Single substitutions in a minibinder designed against an Arm DNA-binding domain-containing protein

The target is an Arm DNA-binding domain-containing protein from Sphingobacteriaceae.

Target sequence: MATVSAKVYEHHKKADGTYNVKICVHHKRERKFIDTNHYVVRKQLTKDYKIKDSFVVEKVDRQLKEYRKVISELDDRLIDFTAESLRDFLRDKDEDIDFVKFCDNHIKRLRNDGRERSADNHRVIRNSLVDFFKRESFSINEYWLKNANNFHVWDYNLFWMSIRTNVAERLAAFYKS

Starting binder sequence: MSKEEEIEEIKSILRQQSQLLVRSEAKQKKFAKKNPGSAEAKAQKAVLDNIRKEIKELMDAAN

A model of the two together, with the target as the first chain:
Amino acid sequence: MATVSAKVYEHHKKADGTYNVKICVHHKRERKFIDTNHYVVRKQLTKDYKIKDSFVVEKVDRQLKEYRKVISELDDRLIDFTAESLRDFLRDKDEDIDFVKFCDNHIKRLRNDGRERSADNHRVIRNSLVDFFKRESFSINEYWLKNANNFHVWDYNLFWMSIRTNVAERLAAFYKS
Amino acid sequence: MSKEEEIEEIKSILRQQSQLLVRSEAKQKKFAKKNPGSAEAKAQKAVLDNIRKEIKELMDAAN
């Protein structure tokens, strides 16, 4: 079971007298921390270093709720995460993949490997999405958000197949060595 | 060092795909709720379930 909680530690006191509120990610009996943009002074803490300021508590609780939602959605996939990888996943939750850049890099790799037919197929998919979005740069999250009522799982599957091919080839090369 | 870096990069890619899949599954769930019993909703779920399986297989191979 993975859990998250807010922590403030006495020994992490900064020179200006403030303390960073940290999110403790507890998974597989290990603890990893996410620094937040929330800082408190000693007067905002109980004698046990718990946050007592109601405004800070509210903001931190919203952040915790978002992380708990993500953990819940991962469900049985949590077994594939270490504490460190789960902390990184939660910390980087807003990171977007530039889909066009990723496709262009993959197309270039396929052409360099002499796989021209595969590269052409991926270029068609890439161009179709560029035409749909009318932009040469967009994130995969932007695609899903704008098309919530017109979710195109088939396009996502084609995107996944490109990534799967790249990963499978890299793993095969890795194990040959 | 490049061997360890290669595997960690592969795992990072797979973790990012797991993030995108979770978000895609949430959207499919909303679609299925608005369209109960639809063949399209069932087909969407089958595709996403297969992607979930393939991510797990590749992650297992990387570990």

All structures and all shifts in binding described here come from computation, and none has been checked by experiment.

The first step, K56N in the binder's second helix, leaves predicted binding essentially unchanged. It trades a long, positive side chain for a short, neutral amide. Neither version can be placed on the target reliably, so there are no contacts to compare. The starting design remains the parent, the best design so far and the one on which the next substitution is made.

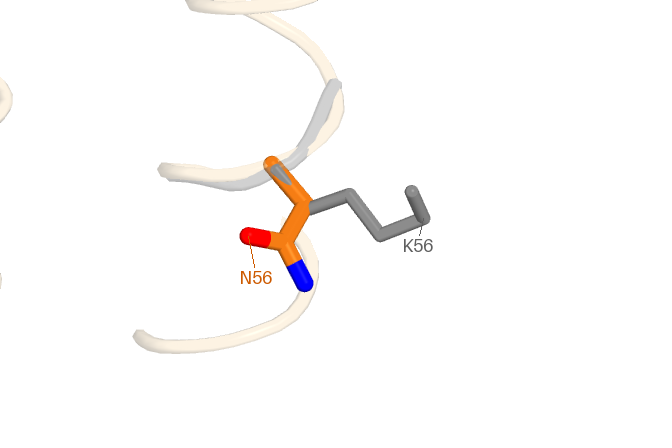
K56N, with the old binder overlaid on the new pose and no target residue near enough to draw; close-ups show the old side chain in gray, the new in orange and target residues in blue. Throughout, dashed lines are the polar contacts of just the one model drawn; the text goes by what most predictions agree on, which may be fewer bonds.

L58G, also in the second helix, is predicted to bind worse and is dropped. With both binding modes uncertain, no particular contact explains the loss. Glycine removes a hydrophobic side chain and tends to destabilize helices, and either effect could contribute.

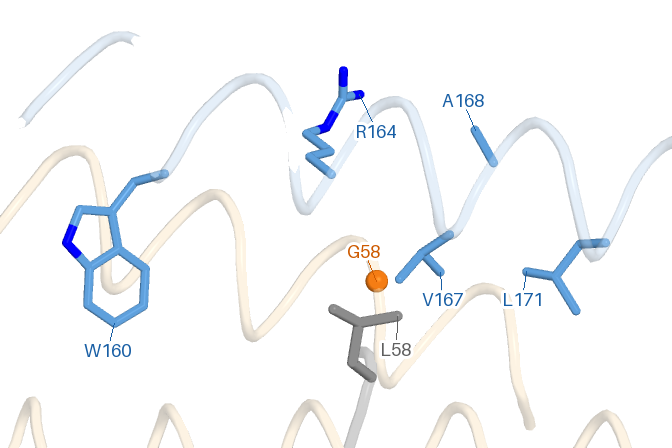
L58G with target residues Trp160, Arg164, Val167, Ala168 and Leu171.

In the first helix, I10V ranks level with the parent. Valine keeps the branched, hydrophobic character of isoleucine with one carbon fewer. The binder still has no dependable placement, and Ile10 stays.

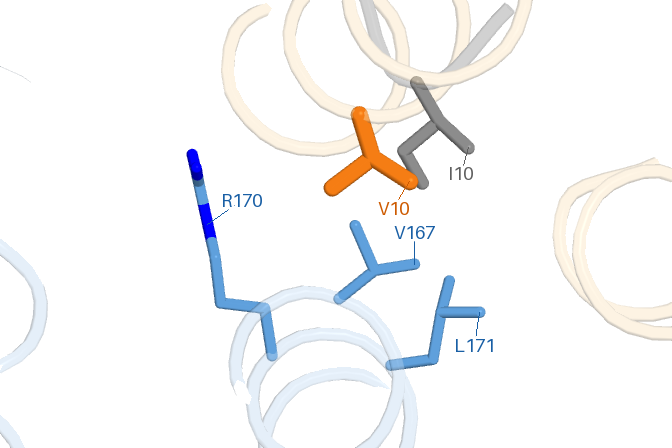
I10V with target residues Val167, Arg170 and Leu171.

Q44A is predicted to be harmless but brings no gain. Replacing this second-helix amide with a methyl group leaves the binding mode unresolved, and the parent keeps Gln44.

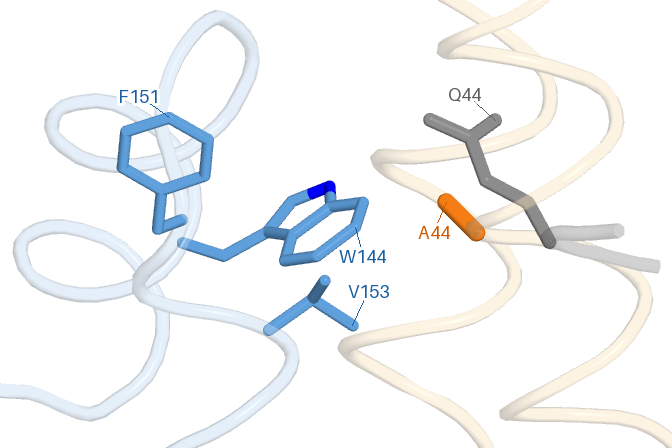
Q44A with target residues Trp144, Phe151 and Val153.

E54H makes no appreciable difference to predicted binding and is not adopted. It exchanges a negative charge in the second helix for a mostly neutral ring. Since neither design settles on the target, the tie says little about what an interface would need here.

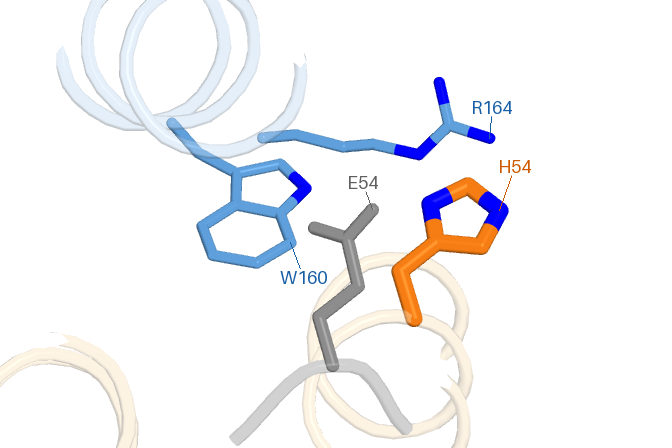
E54H with target residues Trp160 and Arg164.

With A43T, the ranking again holds steady. Threonine adds a hydroxyl and some bulk to the second helix, but the complex remains poorly defined, and Ala43 is retained.

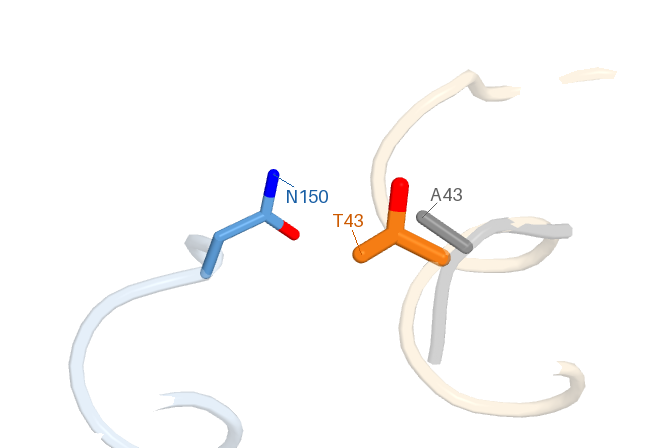
A43T near target Asn150, with the old binder overlaid on the new pose.

E25D is predicted to be neutral. This first-helix substitution preserves the negative charge on a shorter side chain. No contacts can be trusted for either residue, and the starting design continues as the parent.

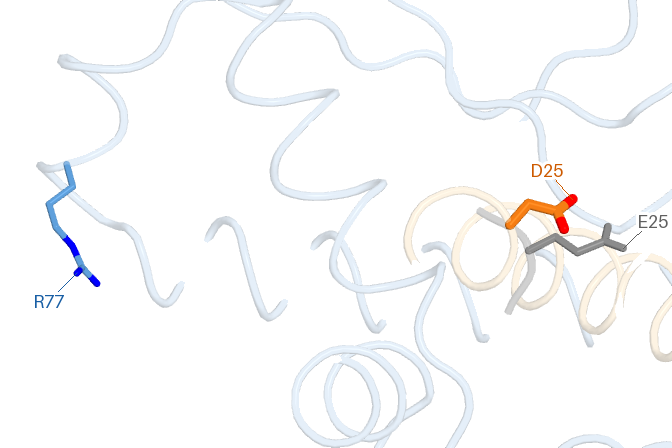
E25D with target Arg77.

V22A, in the first helix, gives a large predicted gain. The parent has no reliable binding mode, whereas the variant takes up a defined one, with Ala22 against the target's Phe81 and Phe89. A plausible reading is that a methyl group fits beside these aromatic rings where the branched valine is too bulky. Alanine also favors helices more than valine does. The variant becomes the new parent.

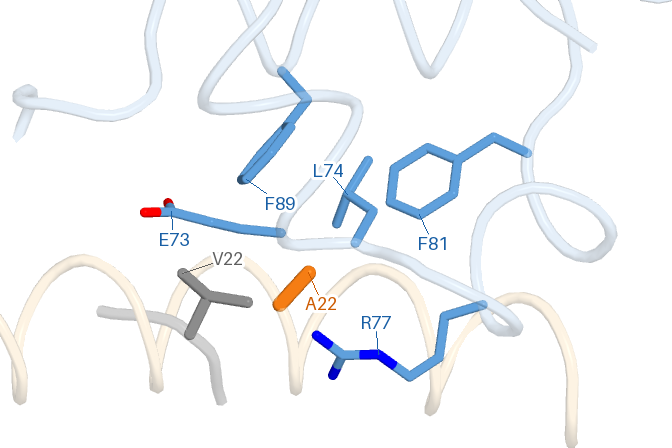
V22A with target residues Glu73, Leu74, Arg77, Phe81 and Phe89.

On this parent, E25N ranks lower and is discarded. Glu25 forms a salt bridge with the target's Arg77, while the neutral Asn25 finds no lasting partner. The binder shifts, and its Arg15 and Ser18 lose hold of target Asp80, although its Glu9 gains a salt bridge to target Arg170. The charge pair at position 25 probably helps to position the helix. The neutral result for E25D is compatible with this, but that step kept the charge and lacked a defined interface in which to test it.

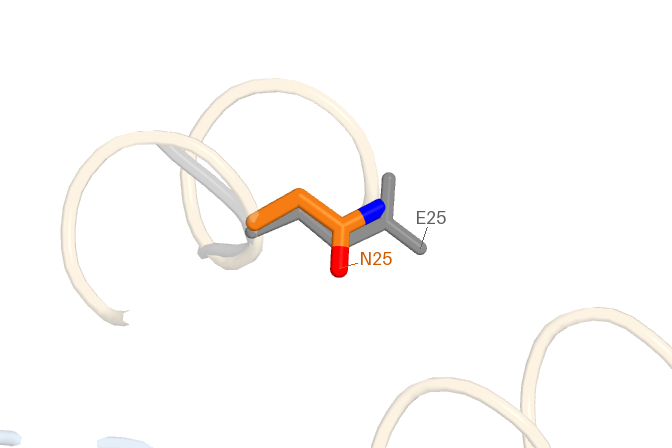
E25N, with the old binder overlaid on the new pose and no target residue near enough to draw.

F31Y is predicted to bind about as well as the parent. Phe31, in the first helix, has no persistent contact with the target, whereas Tyr31 rests against target Asn149. The binder's Gln16 also gains contact with target Phe102, and its Glu40 touches target Asn150 and hydrogen bonds to Trp154. These additions bring no predicted benefit, which shows that more contacts need not mean a better design. Phe31 is kept.

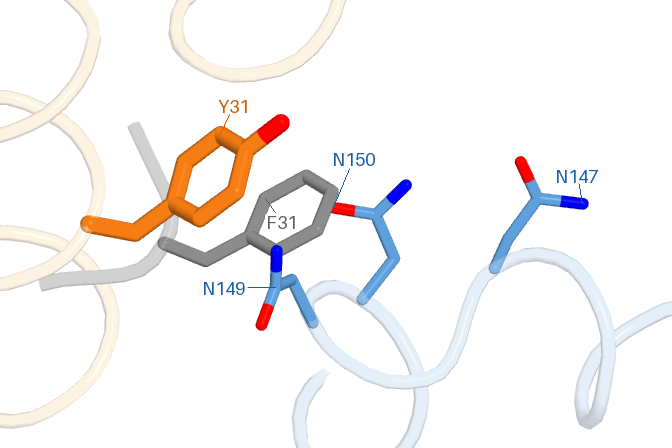
F31Y with target residues Asn147, Asn149 and Asn150.

V47E produces a predicted loss. From the second helix, Val47 lies against the target's Val153, Trp154 and Asn157, while Glu47 contacts Trp144 instead. The binder's Gln44 moves from target Val153 to Leu145, and its Ile51 leaves target Tyr156. New contacts from binder Glu9 to target Arg170 and from binder Leu20 to target Ile140 do not compensate. A carboxylate is costly to bury and probably suits this largely hydrophobic patch poorly, so Val47 stays.

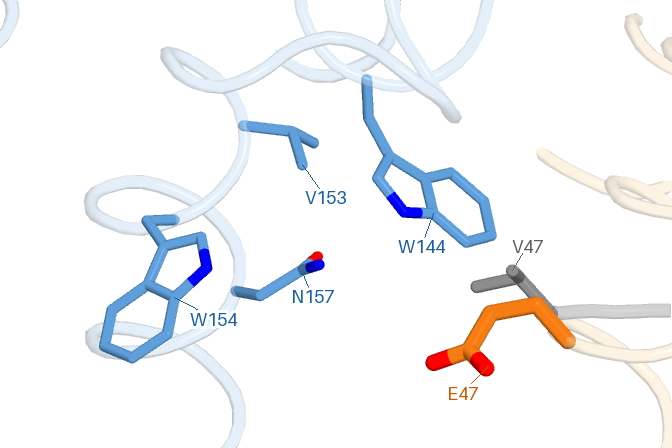
V47E with target residues Trp144, Val153, Trp154 and Asn157.

E54I is predicted to bind much worse and is rejected. Glu54 lies along the target's Trp160 and Arg164, hydrogen bonding to the first and forming a salt bridge with the second. Isoleucine can make neither polar interaction, and the variant no longer has a reliable placement. Glu54 therefore appears to anchor the second helix. E54H also removed the charge, but it may have cost nothing because that earlier parent had no defined interface to lose.

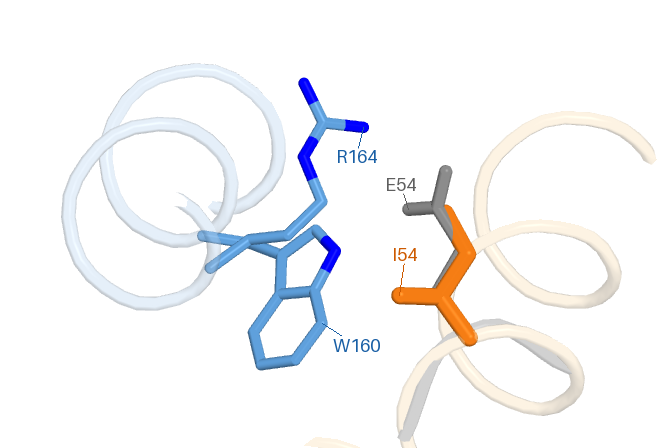
E54I with target residues Trp160 and Arg164, the variant overlaid on the parent's pose.

R15V, in the first helix, is predicted to be harmful. Both Arg15 and Val15 touch the target's Asp80, so the contacts do not explain the result. Losing a positive charge near an acidic residue may matter, as may valine's weaker preference for helices. The parent retains Arg15.

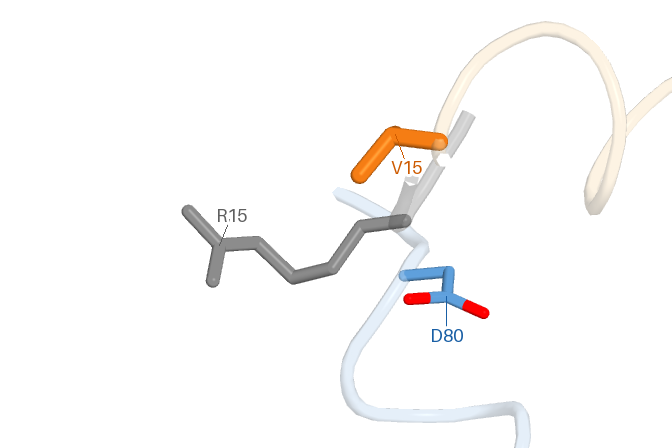
R15V with target Asp80.

Q16F ranks higher than the parent. Gln16 only grazes the target's Phe102 and Arg109, whereas Phe16 sits against Phe102, Cys103 and His106 on a target helix. The ring probably covers this partly aromatic surface better than a flexible, polar amide can. Farther along the first helix, binder Arg23 gains contact with target Phe102 and a hydrogen bond to the backbone of Asp88, and binder Ala26 meets target Lys93. Binder Lys27 loses a hydrogen bond to the backbone of target Asp94. Q16F joins V22A in the parent.

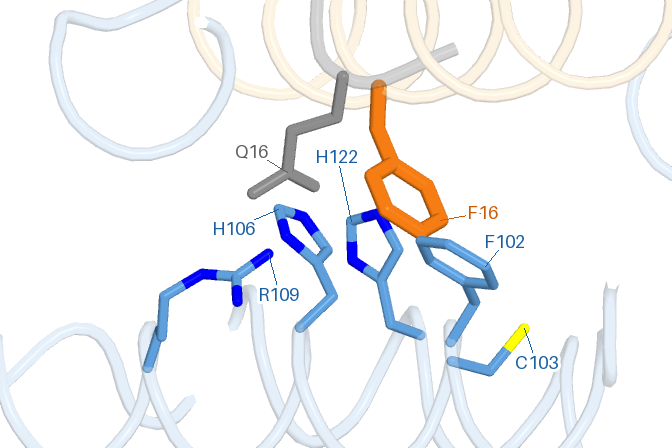
Q16F with target residues Phe102, Cys103, His106, Arg109 and His122.

K27E causes a large predicted loss and is not carried forward. Lys27, in the first helix, forms a salt bridge with Asp96 in a target loop that also carries Asp94 and Glu95. With glutamate in its place, the binding mode becomes uncertain. The reversal removes the charge pair and probably adds repulsion from this acidic loop.

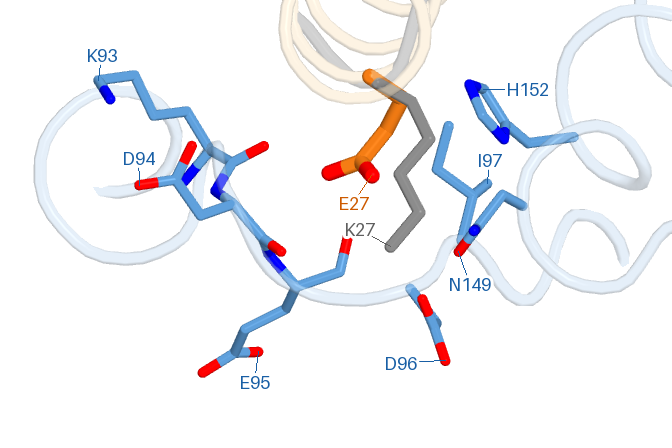
K27E with target residues including Lys93, Asp94, Glu95 and Asp96, the variant overlaid on the parent's pose.

R23Y is predicted to bind much better. Arg23 lies against the target's Phe89, Asp92, Ile97 and Phe102 and hydrogen bonds to the backbone of Asp88 and Asp92. Tyr23 keeps that packing, adds Lys93, and hydrogen bonds to the backbone of Phe89 instead. Tyrosine plausibly suits the site because it offers a ring to the hydrophobic residues and a hydroxyl to the backbone, without burying a charge.

The binder also shifts, so the gain may not be entirely local. Its Glu6 forms a salt bridge with target Arg117, its Ser12 hydrogen bonds to target Ser118, and its Leu20 reaches target Ile140. Binder Gln17, Leu20 and Leu21 all give up contact with target Tyr156. R23Y is added to the parent.

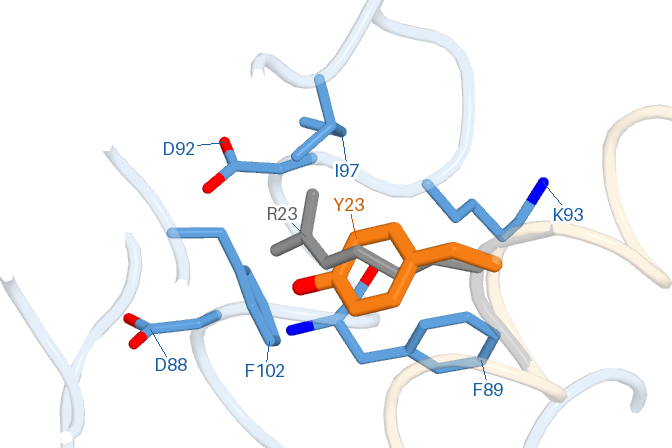
R23Y with target residues Asp88, Phe89, Asp92, Lys93, Ile97 and Phe102.

A61L, near the end of the second helix, ranks about even with the parent. Both residues hydrogen bond to the target's Tyr175 through their own backbone, which needs no particular side chain. Binder Glu6 gains contact with target Phe174 and binder Lys27 regains its bond to the backbone of target Asp94, while binder Leu20 loses target Ile140. With no net predicted benefit, Ala61 stays.

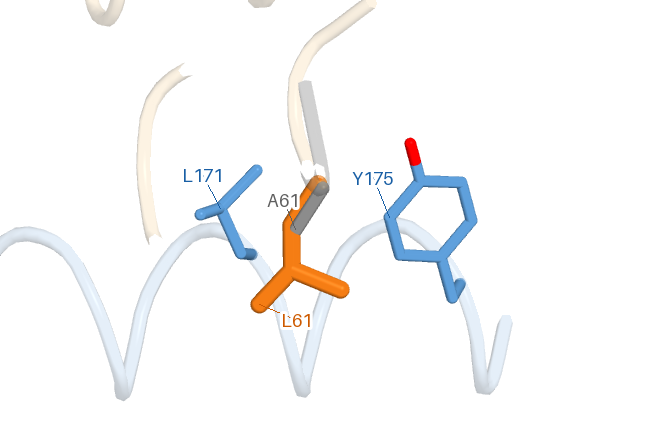
A61L with target residues Leu171 and Tyr175.

The best design overall carries Q16F, V22A and R23Y, all in the first helix. It ranks far higher than the starting design and has a well-defined predicted interface.

Final binder sequence: MSKEEEIEEIKSILRFQSQLLAYSEAKQKKFAKKNPGSAEAKAQKAVLDNIRKEIKELMDAAN

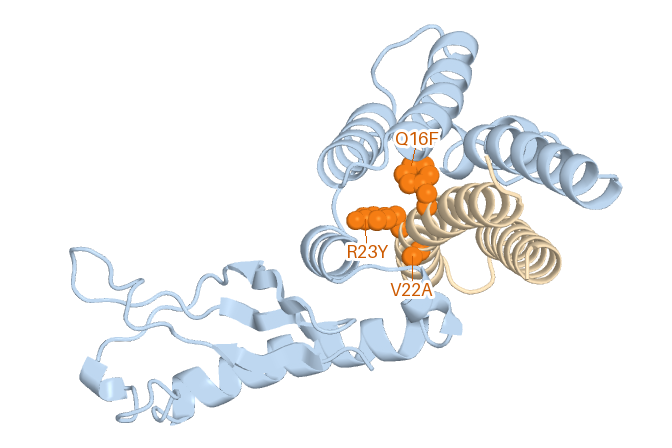
The whole final complex, with the target in pale blue, the binder in pale orange and the side chains that differ from the start as orange spheres.

The predictions favor a binder whose first helix fits closely against the target's aromatic residues. Position 22 does best with a small side chain, alanine, beside target Phe81 and Phe89. Position 16 favors an aromatic ring against target Phe102, Cys103 and His106, with His122 also in contact in the final model. Position 23 favors tyrosine, which lies among target Phe89, Ile97 and Phe102 while hydrogen bonding to the backbone. On the second helix, a nonpolar residue at 47 suits target Val153. The final model also places binder Ile10 and Leu58 against target Val167, although those positions were varied only before a binding mode emerged.

Around these hydrophobic contacts, the predictions favor keeping binder Glu25 opposite target Arg77, binder Glu54 opposite target Arg164 and Trp160, and binder Arg15 beside target Asp80. Lysine is preferred to glutamate at 27, although in the final model it lies against target Asn141 and Leu145 and no longer pairs with Asp96. The predictions argue against removing the charge at 15, 25 or 54, introducing an acid at 27 or 47, and placing glycine at 58, and they show no benefit from the added bulk tried at 31 and 61.